A minibinder against a DUF4268 domain, swap by swap

The target is a DUF4268 domain-containing protein from Algoriphagus: MTKSPGNPDLDLWKDQELFKKQHRLKLQFWEILSLIAEEISNESLSKICKKHKSKKLSRGNDLLGMPYQVLDIIRNFDPENGLNIRVLNWFGNGIYLFLLVGQKKYHQTSSFPMRNNFYLSLTESPWDYPGMILENQKTKTPDKEPINKENLLVWFKEISIFGDKKEIIKTISEQINTCINELSSILETEK

The starting design is a 64-residue minibinder: MFEVEIDKNLNEGDEPDVEIFVPDPSDDDIKEMVREVLLIHKKKGALVRVISSKGIRRFKVELN

Here is the predicted structure of the unmutated complex.
Amino acid sequence: MTKSPGNPDLDLWKDQELFKKQHRLKLQFWEILSLIAEEISNESLSKICKKHKSKKLSRGNDLLGMPYQVLDIIRNFDPENGLNIRVLNWFGNGIYLFLLVGQKKYHQTSSFPMRNNFYLSLTESPWDYPGMILENQKTKTPDKEPINKENLLVWFKEISIFGDKKEIIKTISEQINTCINELSSILETEK
Amino acid sequence: MFEVEIDKNLNEGDEPDVEIFVPDPSDDDIKEMVREVLLIHKKKGALVRVISSKGIRRFKVELN
């Protein structure tokens, strides 16, 4: 039974194991993302983007009340030719794989996410994770010619994880490597 | 590494709202990454604290 919504839950406040478990999960998933970043070689990334920025890890304390962690494997935010692969761990909401692409890159590469169960985001902002994930502003059947937008186009899907740390790392790494390999093949063929 | 405090009223010793780990970013790179953070959180301004071997420096980033 919850306490009154206007007052703090004092039983929960004193539950030391609750706070310890949350802290431990943050550390465990941070290690998982860090190890994934180390596994993905810069050589493989150069096959799909010659001028990519370094990998990036980031974390925040409060996105709609939940901590989150982000691994950016490849970063290029050019509005025409940008190509980005991002993993979001949003506690309580799941782990998501993102492809953010510029307008020309979208037309070059869309066959891969369309064949691989990605959704195209319908949100106005490419950064509106609540809109994409909680409000389901997404489609699997995008129009042939997306409406004229100045922002990056966003493909995303949830990664289902299970098992121990090694199994989770393997699952996410395999999803990332699939993106790299398939996009490399598409971009090489269209040269 | 740099830290982002979403709100112009950063106090010394406050915990950051967002931490970003990337090697040796330029100031332009930092501003781009902070703009992304602001858009994720639907906020308009942040104080940035850049932590390096040369010390700590601070500056503000605003959207619009």

Nothing here was measured in an assay: every structure and every effect on binding is a model's prediction.

The binder's second strand pairs with the target's edge through backbone hydrogen bonds: D17 to N61, E19 to R59 and F21 to L57. Its first helix lies alongside, where D29 and E32 form salt bridges with target K53, and E36 with target K56 and R86. Further along, binder L39, I40 and H41 meet a patch formed by target L63, Y68, W127 and Y129. Each variant is built on the best design so far, called the parent.

1. Binding after swapping M to S at position 33 is predicted to be about the same. This helix residue trades packing against target K56 for a hydrogen bond to it. Binder D29 gains a salt bridge to target R75, while the hydrogen bonds to target N61 disappear. Gains and losses may cancel, and the parent stays.

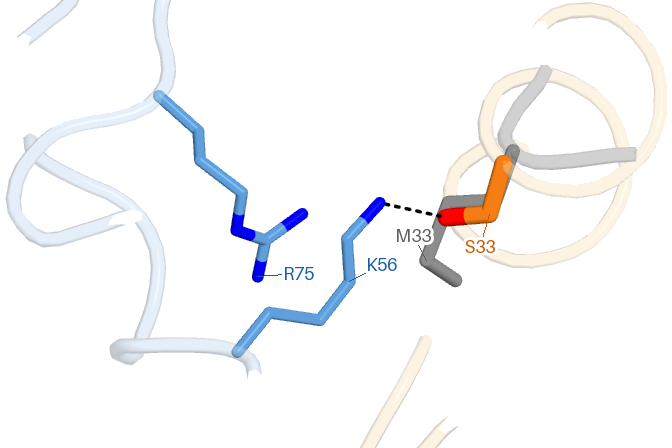
M to S at position 33 near target K56 and R75, with the old side chain gray, the new one orange and target residues blue. Throughout, dashed lines are the polar contacts of just the one model drawn; the description keeps to bonds found in a majority of the models.

2. Scoring E to M at position 19, F to L at 21 and E to R at 36 suggests much poorer binding. No reliable pose emerges. In the parent, both glutamates pair with positive target residues and F21 rests against target W30, L57 and R59, so any of these swaps could be responsible.

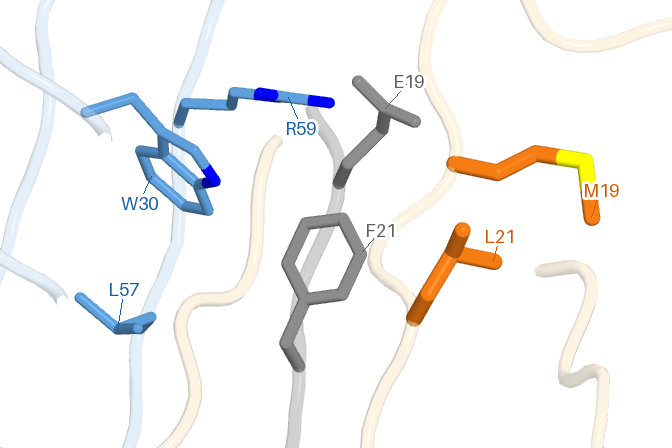
F to L at 21 and E to M at 19, laid onto the parent's pose, with target W30, L57 and R59.

3. What is modeled here is I to V at position 20, F to I at 21 and E to A at 32, and it appears to impair binding. V20 keeps its neighbors, but I21 no longer packs against target L57 or R59, and A32 cannot bridge to target K53. Either loss could matter.

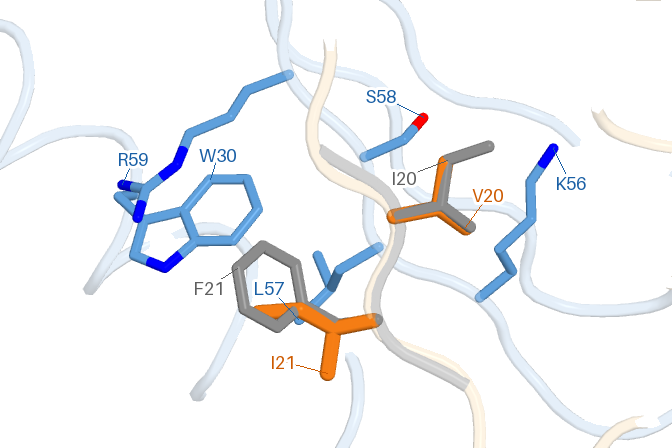
F to I at 21 and I to V at 20, with target W30, K56, L57, S58 and R59.

4. Binding after E to R at position 19, F to W at 21 and E to D at 36 is predicted to be far weaker. The binder's placement is uncertain. R19 may repel target R59, W21 may be too bulky, and the shorter D36 may miss its partners.

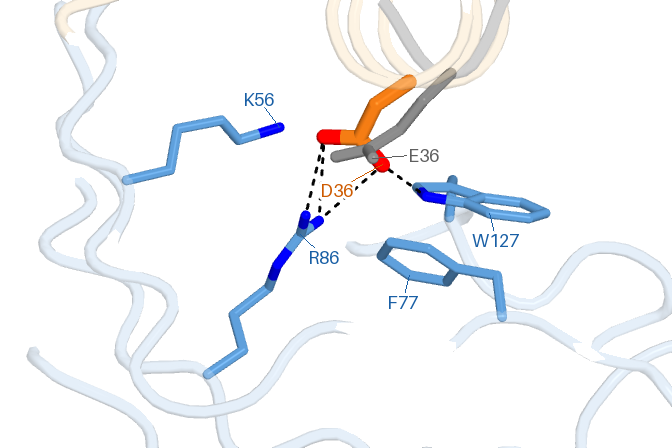
E to D at 36, with target K56, F77, R86 and W127.

5. Scoring I to M at position 40 suggests essentially unchanged binding. The flexible methionine keeps target L63 and Y129 and exchanges W127 for Y68, apparently an even trade within the patch. It is not carried forward.

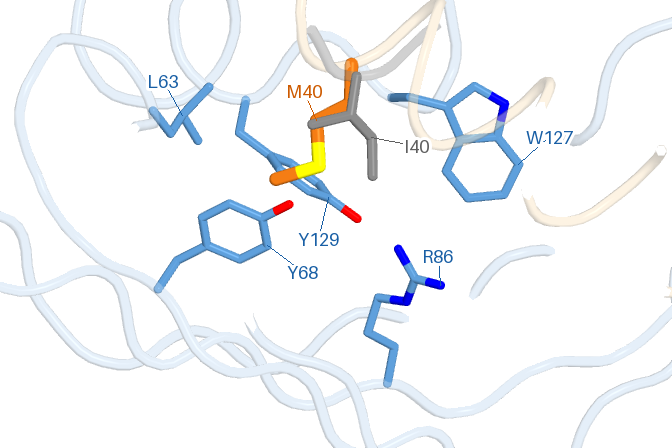
I to M at 40, with target L63, Y68, R86, W127 and Y129.

6. Modeling I to L at position 20 appears to leave binding about where it was. Either hydrophobic isomer lies against target K56 and S58. Binder D29 again reaches target R75, without evident benefit, and the parent stays.

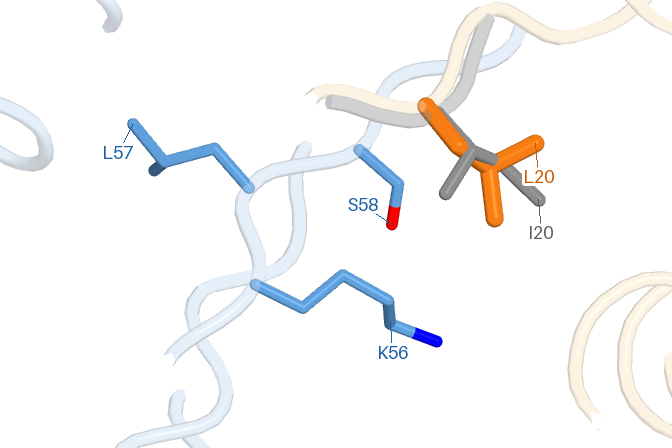
I to L at 20, with target K56, L57 and S58.

7. Binding after I to Y at position 40 is predicted to be weaker. Tyrosine hydrogen-bonds to target R86 but leaves L63. The bonds to target N61 also go, as does binder K42's salt bridge to target D128. Perhaps the large ring nudges the binder out of place.

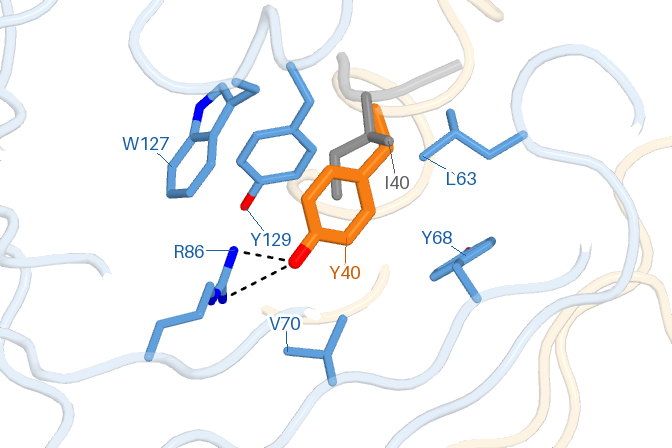
I to Y at 40, with target L63, Y68, V70, R86, W127 and Y129.

8. Scoring F to M at position 21, I to T at 40 and K to Q at 42 suggests poorer binding. M21 packs only against target W30, T40 only against Y129, and neutral Q42 loses the salt bridge to D128. With so much thinning at once, no single swap can be blamed.

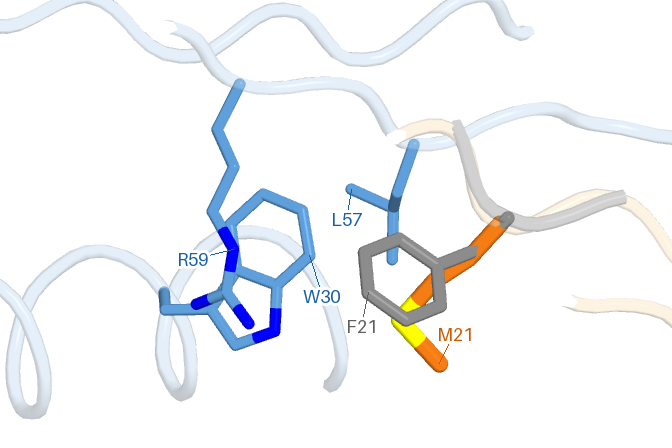
F to M at 21, with target W30, L57 and R59.

9. What is modeled next is P to E at position 23, D to E at 27 and I to T at 40, and it appears to enhance binding. Where proline packed against target S54, E23 makes a backbone hydrogen bond, possibly helped by the amide hydrogen that proline lacks. T40 keeps target L63 and Y129, while E27 has no lasting contact. Binder V22 now meets target K56, and D29 bridges to target R75. The swaps share the credit, and this variant becomes the parent.

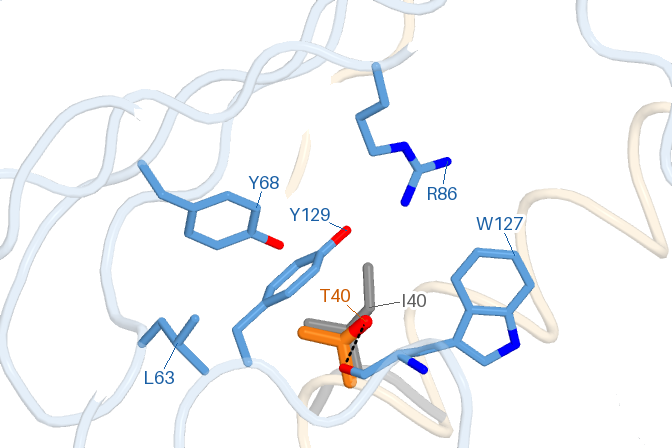
I to T at 40, with target L63, Y68, R86, W127 and Y129.

10. Binding after F to S at position 2 is predicted to be weaker. Neither residue on this first strand steadily touches the target, yet binder D17 lets go of target N61, and T40 and H41 leave target L63. The phenylalanine may support the binder's own fold.

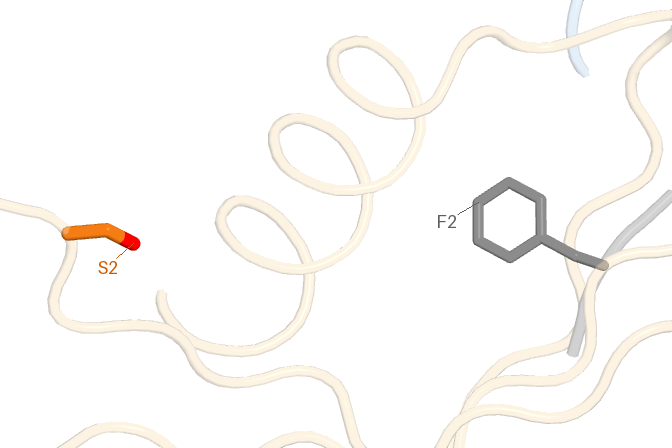
F to S at 2, with the old binder laid onto the new pose and no target residue close enough to draw.

11. Scoring K to V at position 8 suggests better binding. This loop position makes no steady target contact before or after. Binder E36 even loses its salt bridge to target K56, and H41 its packing on target L63, so the contacts do not explain the gain. V8 joins the parent.

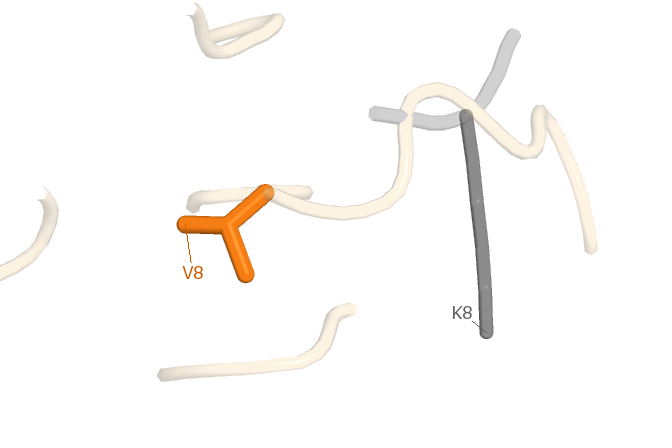
K to V at 8, with the old binder laid onto the new pose and no target residue close enough to draw.

12. Modeling E to M at position 15, F to E at 21 and E to A at 23 points to impaired binding. Position 15 stays clear of the target, and A23 preserves the backbone bond to target S54. E21 still touches target W30 but stops packing against L57 and R59, making the lost ring the likeliest cause.

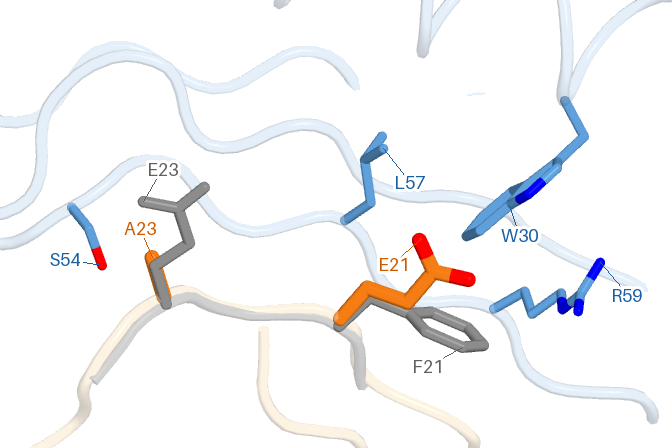
F to E at 21 and E to A at 23, with target W30, S54, L57 and R59.

13. Binding after D to S at position 17, F to D at 21 and L to W at 39 is predicted to be far weaker. S17 keeps its backbone pairing, and W39 adds target S125 to its contact with W127. D21, however, retains only its backbone bond to target L57. A short, charged side chain probably suits this largely hydrophobic spot poorly.

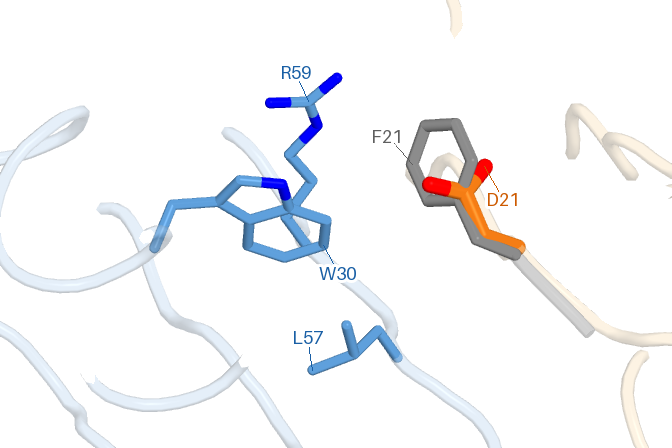
F to D at 21, with target W30, L57 and R59.

14. Scoring F to E at position 21, D to Y at 29 and E to D at 36 suggests much poorer binding. No dependable pose is found. The swaps remove the ring beside target W30, remove the charge facing K53 and R75, and shorten the side chain reaching R86, so their effects cannot be separated.

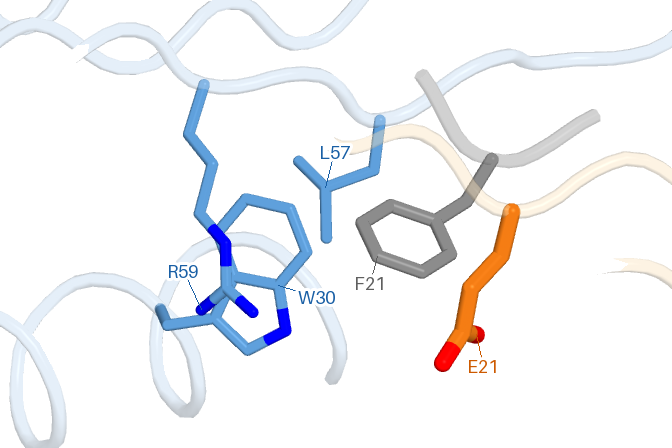
F to E at 21, with target W30, L57 and R59.

15. What is modeled in this case is P to R at position 16, E to Y at 19 and E to K at 36, and it appears to impair binding severely. The binder finds no convincing placement even with F21 intact. Losing the acids facing target R59 and R86, and putting a positive charge near the latter, is a plausible cause.

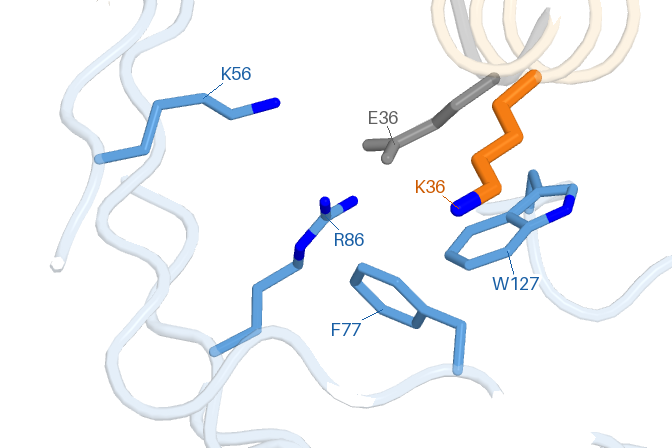
E to K at 36, with target K56, F77, R86 and W127.

16. Binding after L to Y at position 47 is predicted to be about the same. Neither side chain on this third strand engages the target. Binder K42 regains its salt bridge to target D128 with no clear payoff, and the parent stays.

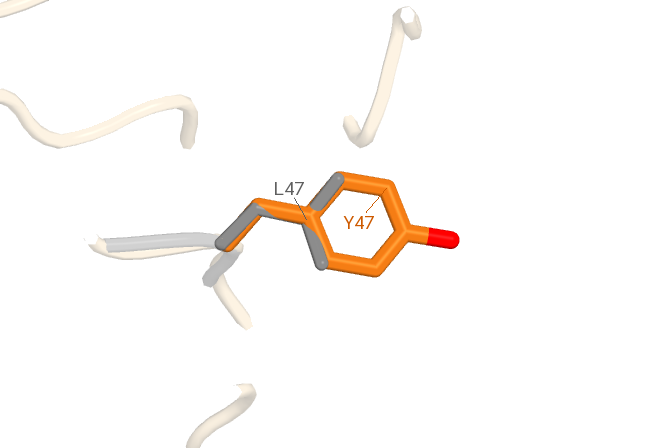
L to Y at 47, with no target residue close enough to draw.

17. Scoring D to F at position 29, E to Q at 32 and L to F at 39 suggests poorer binding. F29 rests against target K53, Q32 against F77 and F39 against W127, and binder F2 now reaches target K55 to L57. That packing apparently cannot replace the lost salt bridges to target K53 and R75, or binder H41's hydrogen bond to target D62.

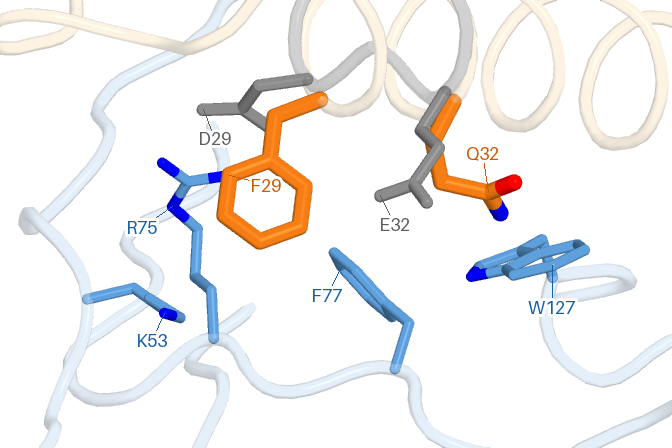
D to F at 29 and E to Q at 32, with target K53, R75, F77 and W127.

The best design overall is variant 11, carrying V8, E23, E27 and T40. It is predicted to bind far better than the start, with a confidently modeled interface.

Its sequence is: MFEVEIDVNLNEGDEPDVEIFVEDPSEDDIKEMVREVLLTHKKKGALVRVISSKGIRRFKVELN

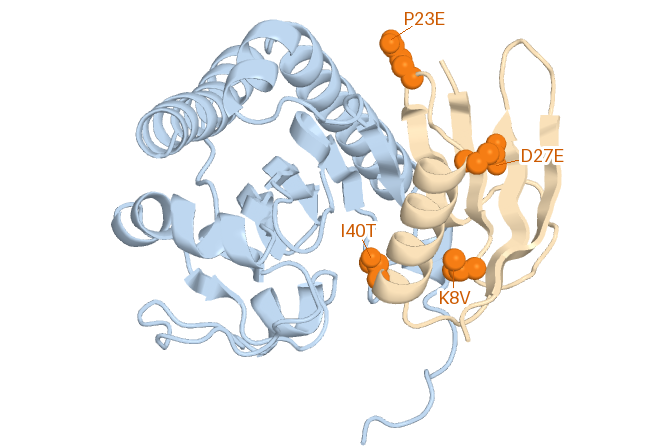
The final complex, with the target pale blue, the binder pale orange and side chains that differ from the start as orange spheres.

The predictions favor a binder strand paired along target L57 to N61, with a further backbone bond from position 23 to target S54. They favor phenylalanine at 21, covering target W30, L57 and R59, and acids facing the target's positive residues: E19 at R59, D29 at K53 and R75, E32 at K53, and E36 at R86. Every variant that changed one of these five positions fared worse, though none changed it alone.

Elsewhere the models allow more choice. Position 20 accepts isoleucine or leucine, 33 methionine or serine, and 40 a modest side chain against target L63 and Y129, flanked by binder L39 on target W127 and H41 on target D62 and Y68. Away from the interface, they favor F2 and V8. They argue against tyrosine at 40, an acid at 21, and neutralizing, reversing or shortening the acids that form the salt bridges.